# Changing a minibinder against a methyltransferase domain protein

The target is a bacterial methyltransferase type 11 domain-containing protein.

Target sequence: MSKKSKNELPLLLDLGCGNNKYKTNDYKVIGVDLSKKSDADLFISAFDLPLEDESVDYVYSRHFIEHFDIKNIEKLFSEIFRLLKTGATFEVIVPHVTCISAFQDPTHQSFFTRNSFFKLQYLGFKVIETKFHWFKKPYNGRFSFLVKSIDYFLNRYIFLERFSTLFGGIYEIRCLMKKNLSMLDSSFTPGKNLNN

Starting binder sequence: SPSLAEQFADLVENSDDPEDLMEFFREHYDEDDLYNVFKEFFKKGGLEDLLRDLFGGDDDDDPEFIKRKLFILFFFMFLAAKAEQ

The two are predicted to dock like this:
Amino acid sequence: MSKKSKNELPLLLDLGCGNNKYKTNDYKVIGVDLSKKSDADLFISAFDLPLEDESVDYVYSRHFIEHFDIKNIEKLFSEIFRLLKTGATFEVIVPHVTCISAFQDPTHQSFFTRNSFFKLQYLGFKVIETKFHWFKKPYNGRFSFLVKSIDYFLNRYIFLERFSTLFGGIYEIRCLMKKNLSMLDSSFTPGKNLNN
Amino acid sequence: SPSLAEQFADLVENSDDPEDLMEFFREHYDEDDLYNVFKEFFKKGGLEDLLRDLFGGDDDDDPEFIKRKLFILFFFMFLAAKAEQ
């Protein structure tokens, strides 16, 4: 049967998927990770993927980009920009700088606040949504309303970000960005290093 | 009638709308009352296990540190609710 079927699911890339490859029935998921012990489908670098330009409907990355410095983040975002269809979503989840867990892994090279994602828009992505997550693990038990309310509260009063170390810091931040050519800095070409 | 602490605990366990917590804080603006509400809430059994489950495996495993963080967070929720009045 031809892969030209109109019923083919949209494509999601999970970059740096580790042993927690994204699970959904709404997308065909391709996990990418260098480790052959991971749940990945492709055991290759995310910096140069064997996929066509504008062939990807969604890119997901959780606890991955913080392992790179700004020069490598630019290269990574350049590859993601190449792969994504215009207007498609790039979802990024990283440790928040206010939580000590962001510093416990000595391989972390970049540290993020909410504003960090707005500062990265020159790479061709428009920030659509940010969400703080105060809790380390998901919870569905007796106190699920409290857990939900705390995250709701922090996302309603985002100015509390700068005070969050007083209550243990925000564990992670989730950012949804869309590929948007008008955001791309004219001096930045996908695949080309910028001196910083 | 139920005490403020009992009302808060019931709200935390049984509500489905986070705005109900914000409204509770708006309606009860006496800081001494809310301090006592939070203090009684933290005596509640099972809360330490919940917080350990959510934060477990890190330097934040100490239930007393977790309780202090949550207490401070509740106080910021109260201040934010009052600022909206």

All structures and binding outcomes here come from a model, and none has been measured.

## p.Asp16Tyr

What happens when the binder's loop residue Asp16 becomes tyrosine?

The change is predicted to be strongly deleterious relative to the starting design, which remains the incumbent, the best design so far. Asp16 only grazes target Phe145 and Lys148, and the model cannot place the variant reliably. Such light contact does not explain so large a loss.

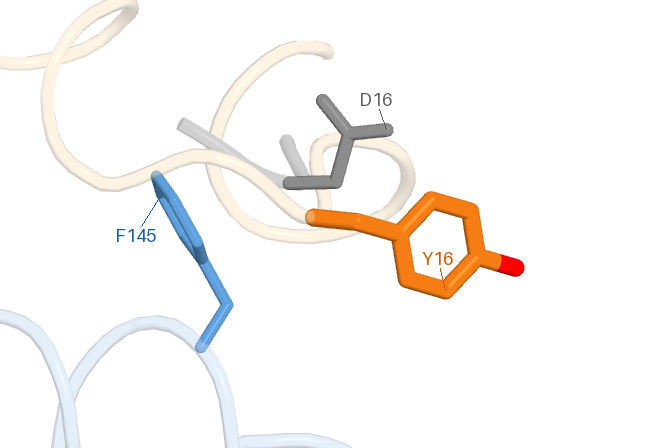
p.Asp16Tyr beside target Phe145, with the old side chain gray, the new one orange and the target blue. Dashes in these pictures mark polar contacts in a single prediction; the text goes by what most predictions agree on, which may be fewer bonds.

## p.Pro18Arg

How does arginine fare in place of Pro18 in the binder's second helix?

By the model, this variant is far less likely to bind. Pro18 nestles against target Phe145, Lys148, Ser149 and Tyr152, whereas the variant has no dependable bound arrangement. A long, positive side chain may fit poorly in this compact site beside a target lysine.

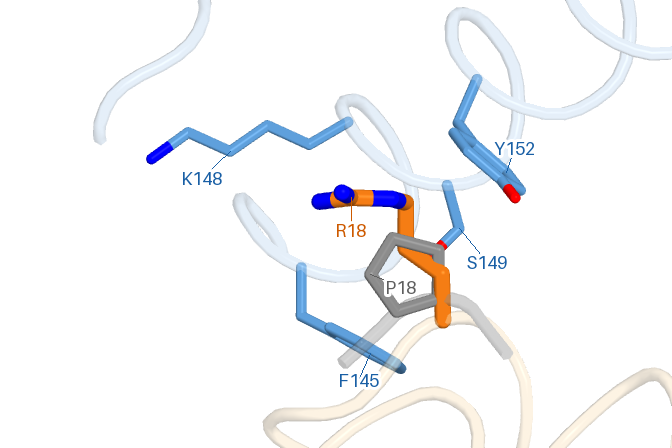
p.Pro18Arg with target Phe145, Lys148, Ser149 and Tyr152.

## p.Phe76Trp

What follows from enlarging Phe76, in the binder's fifth helix, to tryptophan?

The prediction is deleterious. Phe76 lies against target Leu160, Phe163, Leu166 and Phe167, and tryptophan keeps all of these except Leu166. The smaller ring seems to match this hydrophobic patch better.

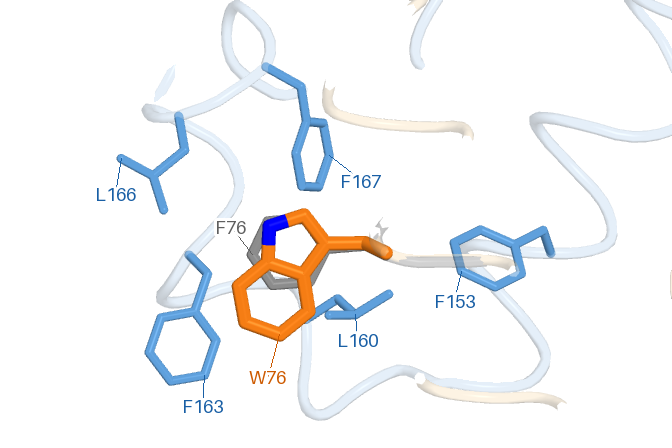
p.Phe76Trp among target Phe153, Leu160, Phe163, Leu166 and Phe167.

## p.Phe74Gly

What if binder Phe74, in the same helix, becomes glycine?

Binding becomes far less likely in the model. Phe74 rests on target Leu146, and without it no trustworthy complex emerges. Glycine removes the hydrophobic side chain and favors helices poorly, so both the interface and the binder's fold may suffer.

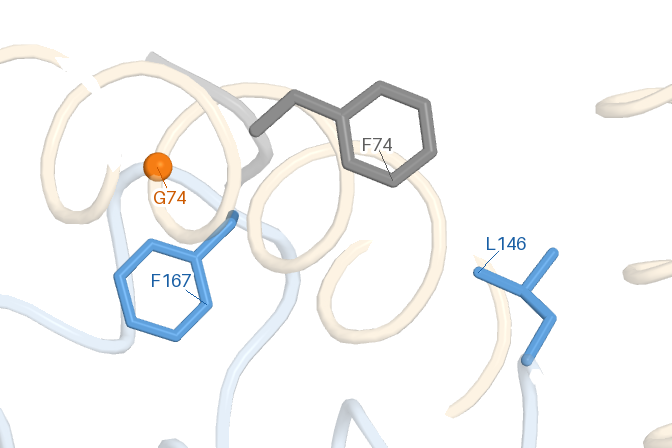
p.Phe74Gly, laid onto the earlier design's pose, with target Leu146 and Phe167.

## p.Glu13Tyr

How does tyrosine compare with Glu13 in the binder's first helix?

It is predicted to be deleterious. A salt bridge with target Arg142 gives way to packing against target Phe143. Binder Leu47 also reaches that ring, and binder Lys44 no longer sits near the like-charged arginine, but these shifts apparently do not repay the lost charge pair.

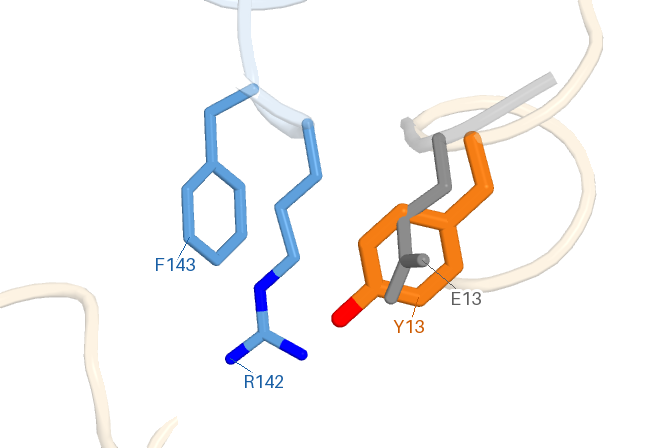
p.Glu13Tyr near target Arg142 and Phe143.

## p.Ala80Gly

What is the effect of glycine at Ala80 in the binder's fifth helix?

The model finds the variant less likely to bind. Alanine contacts target Phe153 and Tyr157, while glycine offers only a backbone hydrogen bond to Tyr157. Binder Leu70 and Ile72 also part from target Trp134 and Leu166, respectively. The methyl group probably both fills space and steadies the helix.

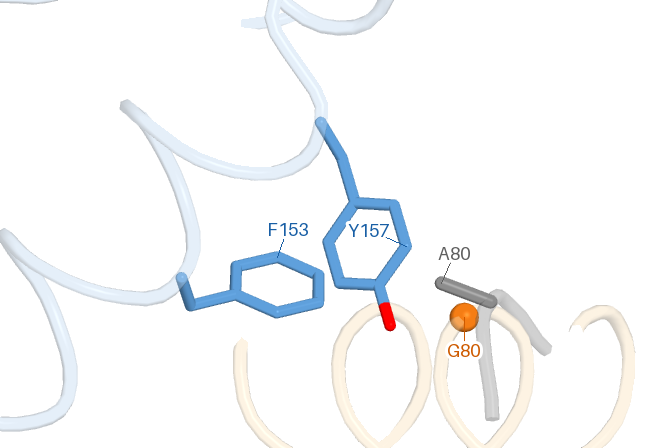
p.Ala80Gly with target Phe153 and Tyr157.

## p.Gly46Thr

What comes of putting threonine at the binder's loop residue Gly46?

This change is predicted to be deleterious. Threonine settles against target Phe143, which glycine hardly reaches, and binder Lys44 is no longer close to target Arg142. However, binder Pro18 loses target Phe145. A branched residue may strain the loop and shift the binder.

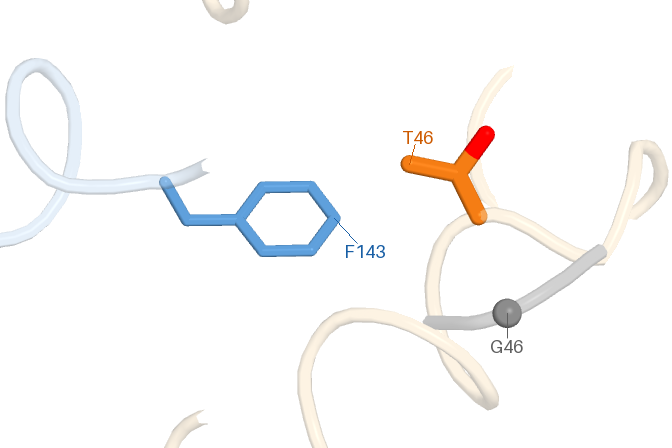
p.Gly46Thr beside target Phe143, with the old binder laid onto the new pose.

## p.Leu50Phe

How does the design respond when Leu50, in the binder's fourth helix, becomes phenylalanine?

The change is predicted to be beneficial, and the variant becomes the incumbent. The ring keeps leucine's contacts with target Tyr139 and Phe143 and adds Leu146 and Val147, suggesting that it fills this hydrophobic site more completely. Binder Glu13, Leu47 and Leu54 gain packing against target Arg142, Phe143 and Lys137, respectively, although Leu54 loses its backbone hydrogen bond to target Lys136.

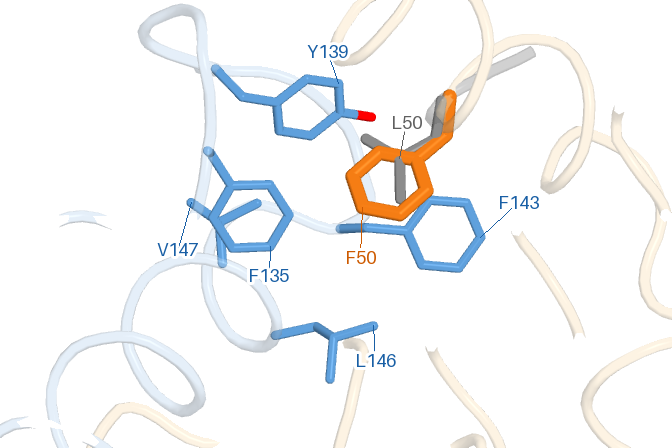
p.Leu50Phe among target Phe135, Tyr139, Phe143, Leu146 and Val147.

## p.Leu54Met

What does methionine do in place of binder Leu54, one turn along the helix?

It makes binding more likely, by the model, and is carried forward with Phe50. Both side chains touch target Phe135, Lys137 and Tyr139, so the gain may be indirect. Binder Phe50 now reaches target Phe135, and binder Asp53 forms a salt bridge with target Lys137. Flexible methionine perhaps lets its neighbors settle.

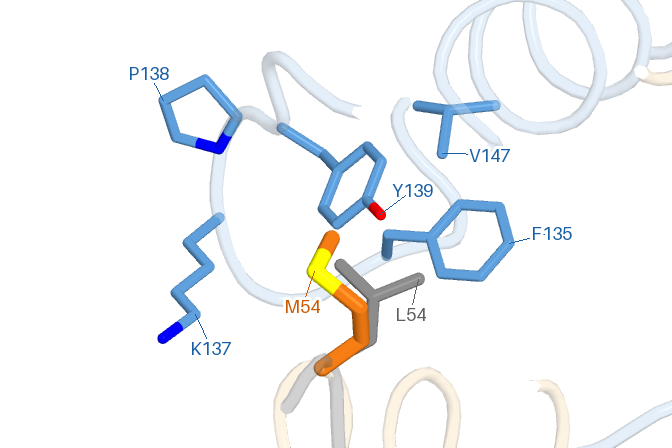
p.Leu54Met with target Phe135, Lys137, Pro138, Tyr139 and Val147.

## p.Leu73Phe

What happens when Leu73 in the binder's fifth helix becomes phenylalanine?

The predicted effect is deleterious. The ring retains target Ile150, Phe153 and Phe167 but trades Trp134 for Leu154. Although binder Leu21 gains target Phe153, binder Phe76 and Ala80 lose it, and binder Phe55 loses target Phe135. The extra bulk may displace the surrounding packing.

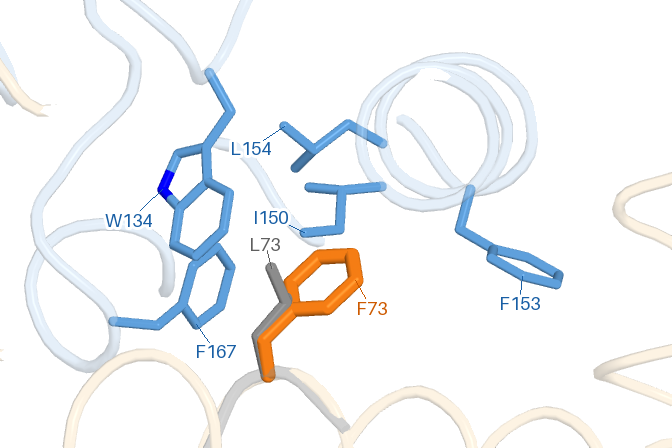
p.Leu73Phe among target Trp134, Ile150, Phe153, Leu154 and Phe167.

## p.Met22Glu

How does glutamate fare at Met22 in the binder's second helix?

The model rates it beneficial, and it joins Phe50 and Met54 in the incumbent. Glutamate preserves methionine's packing against target Phe153 and Tyr157 and extends it to Tyr152. It also hydrogen bonds to both tyrosines and forms a salt bridge with target Arg156, so a carboxylate seems well suited to this polar edge.

Nearby, binder Leu21 and Phe25 replace binder Leu73 and Phe76 against target Phe153. Binder Arg26 gains a hydrogen bond to target Tyr157, while binder Glu19 loses its bond to target Tyr152.

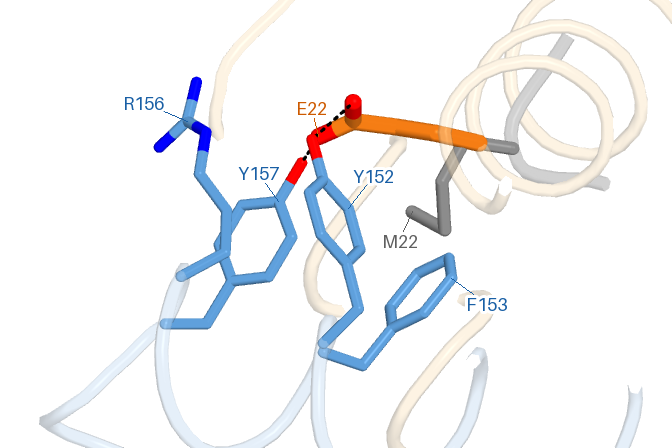
p.Met22Glu with target Tyr152, Phe153, Arg156 and Tyr157.

## p.Ile72Thr

What if Ile72 in the binder's fifth helix becomes threonine?

The change is predicted to be neutral, and the incumbent stays. Either residue lies against target Leu166 and Phe167. Threonine's similar branching and its methyl group may be enough here.

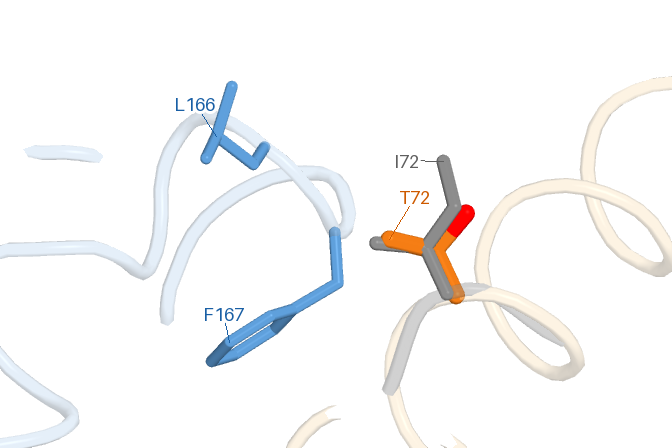
p.Ile72Thr beside target Leu166 and Phe167.

## p.Leu47Ala

What results from alanine at Leu47 in the binder's fourth helix?

By the model, the variant is less likely to bind. Leucine leans on target Phe143, which alanine scarcely reaches. Binder Val12 and Phe41 pick up that ring, but binder Asp53 loses its salt bridge to target Lys137, Met54 its packing there, and Phe55 its contact with target Phe135. Leucine may help seat the whole helix.

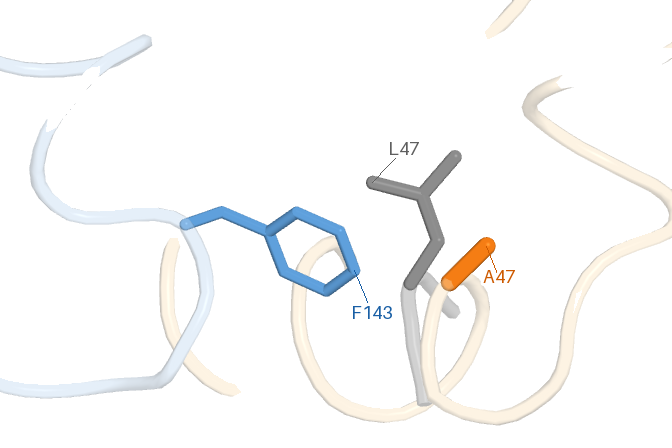
p.Leu47Ala beside target Phe143.

## p.Lys69Gln

How does glutamine compare with Lys69 in the binder's fifth helix?

The prediction is neutral, so lysine is retained. Glutamine keeps the contacts with target Phe167 and Gly168 but drops Trp134. Neither that contact nor the positive charge appears essential at this position.

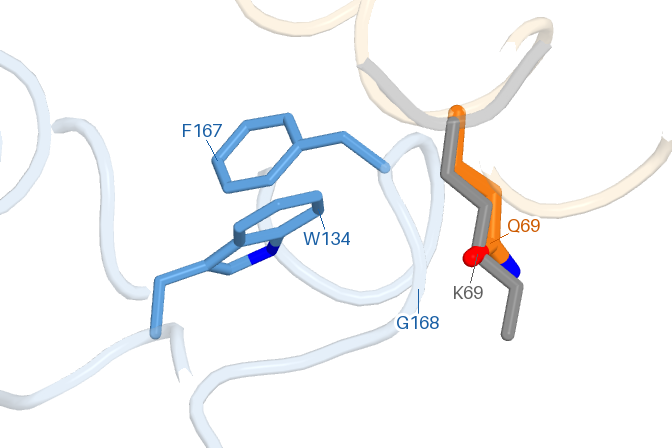
p.Lys69Gln with target Trp134, Phe167 and Gly168.

## p.Leu47Lys

What does lysine do at binder Leu47?

It is predicted to be deleterious. Lysine still touches target Phe143, joined by binder Val12 and Phe41. Target Arg142 gains packing from binder Glu13 and is no longer near binder Lys44. However, the backbone hydrogen bonds linking binder Gly45 to target Arg142 and binder Asp53 to target Lys137 disappear. Together with the alanine variant, this suggests that the position needs both reach and hydrophobic character.

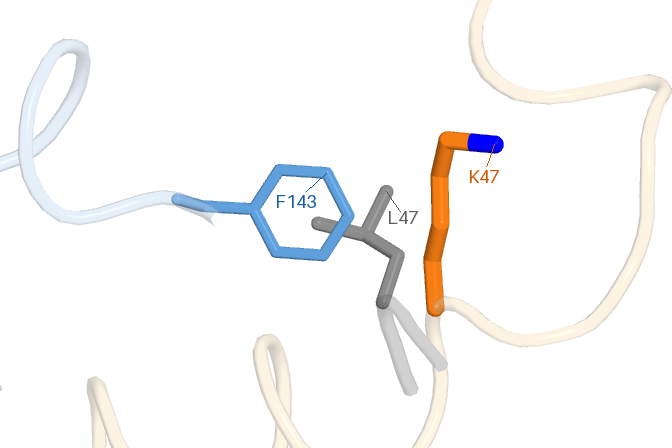
p.Leu47Lys next to target Phe143.

## p.Glu19Asp

What follows when Glu19 in the binder's second helix becomes aspartate?

The model finds binding far less likely. Glutamate's packing against target Tyr152 is replaced by a hydrogen bond. Binder Glu22 shifts its packing from that tyrosine to target Arg156, and binder Pro18 gains target Phe145. Uncovering the tyrosine ring may matter, as may aspartate's weaker helix preference, but the contacts do not fully explain the size of the loss.

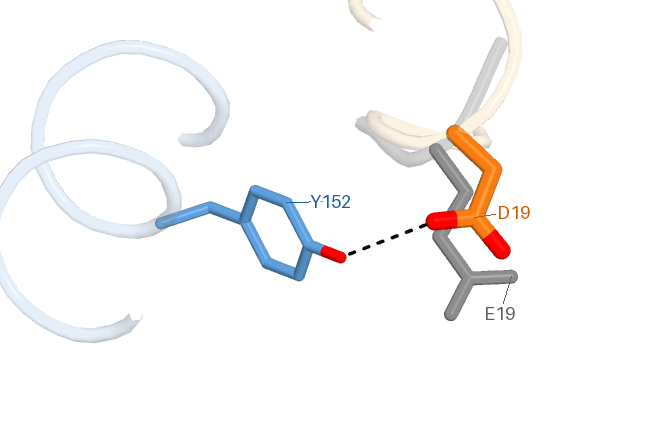
p.Glu19Asp beside target Tyr152.

## p.Gly45Ser

What is the effect of serine at the binder's loop residue Gly45?

Binding is about as likely as before in the model, and the change is not kept. Both residues make a backbone hydrogen bond to target Arg142, which a small side chain apparently leaves undisturbed.

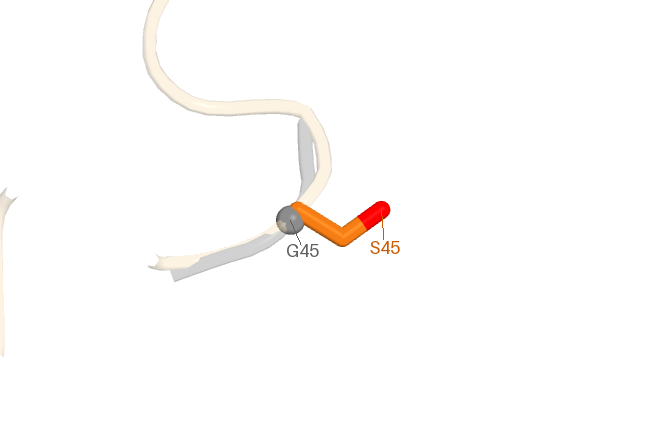
p.Gly45Ser, with no target residue near enough to be drawn.

## p.Phe50Tyr

How does tyrosine fare in place of Phe50 in the binder's fourth helix?

The change is predicted to be strongly deleterious. Tyrosine keeps target Tyr139, Phe143 and Val147 but loses Phe135. Binder Gly45 loses its hydrogen bond to target Arg142, and binder Asp53 its salt bridge to target Lys137. Binder Val12 gains target Phe143 and binder Lys44 leaves target Arg142, apparently without compensating. The site favors phenylalanine over leucine, but may offer neither room nor a polar partner for an added hydroxyl.

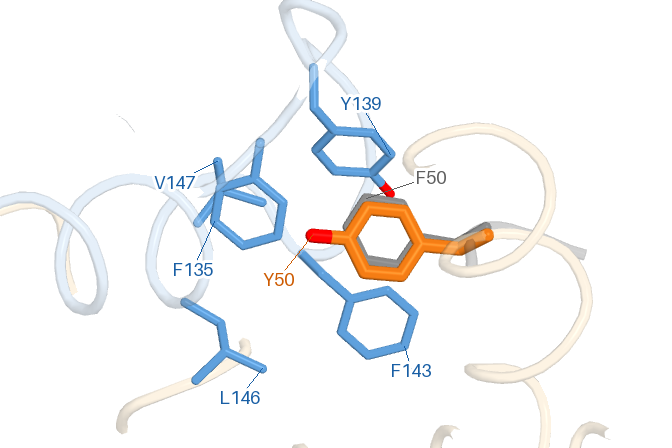
p.Phe50Tyr among target Phe135, Tyr139, Phe143, Leu146 and Val147.

## What this target wants from a binder

The best design carries p.Leu50Phe, p.Leu54Met and p.Met22Glu. By the model, it is far more likely to bind than the starting design, and its interface is predicted with confidence.

Final binder sequence: SPSLAEQFADLVENSDDPEDLEEFFREHYDEDDLYNVFKEFFKKGGLEDFLRDMFGGDDDDDPEFIKRKLFILFFFMFLAAKAEQ

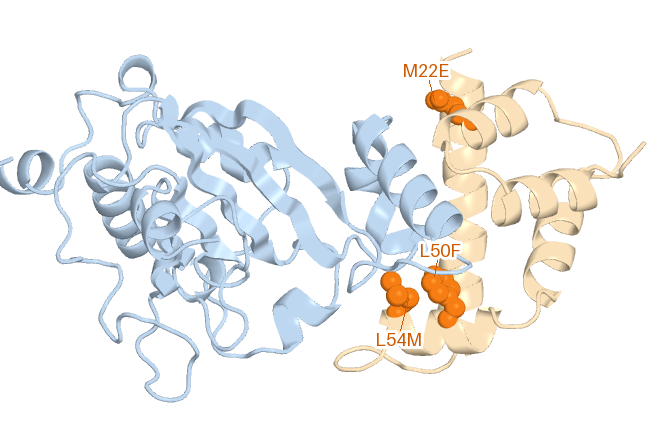
The final complex, with the target pale blue, the binder pale orange and the side chains that differ from the start as orange spheres.

The predictions favor closely fitted hydrophobic side chains across the target's aromatic surface. Around target Phe135, Tyr139 and Phe143, that means binder Leu47, Phe50 and a flexible Met54. In the binder's fifth helix, it means Leu73, Phe74, Phe76 and Ala80. Compact Pro18 suits the spot beside target Lys148 and Tyr152.

At the polar edges, they favor binder glutamates: Glu13 facing target Arg142, Glu19 lying against target Tyr152, and Glu22 reaching target Tyr152, Arg156 and Tyr157. Binder positions 45, 69 and 72 tolerate serine, glutamine and threonine, respectively, without predicted gain.

The predictions weigh most heavily against tyrosine at binder position 16 or 50, arginine at 18, aspartate at 19 and glycine at 74. They also disfavor tyrosine at 13, threonine at 46, alanine or lysine at 47, added aromatic bulk at 73 or 76, and glycine at 80.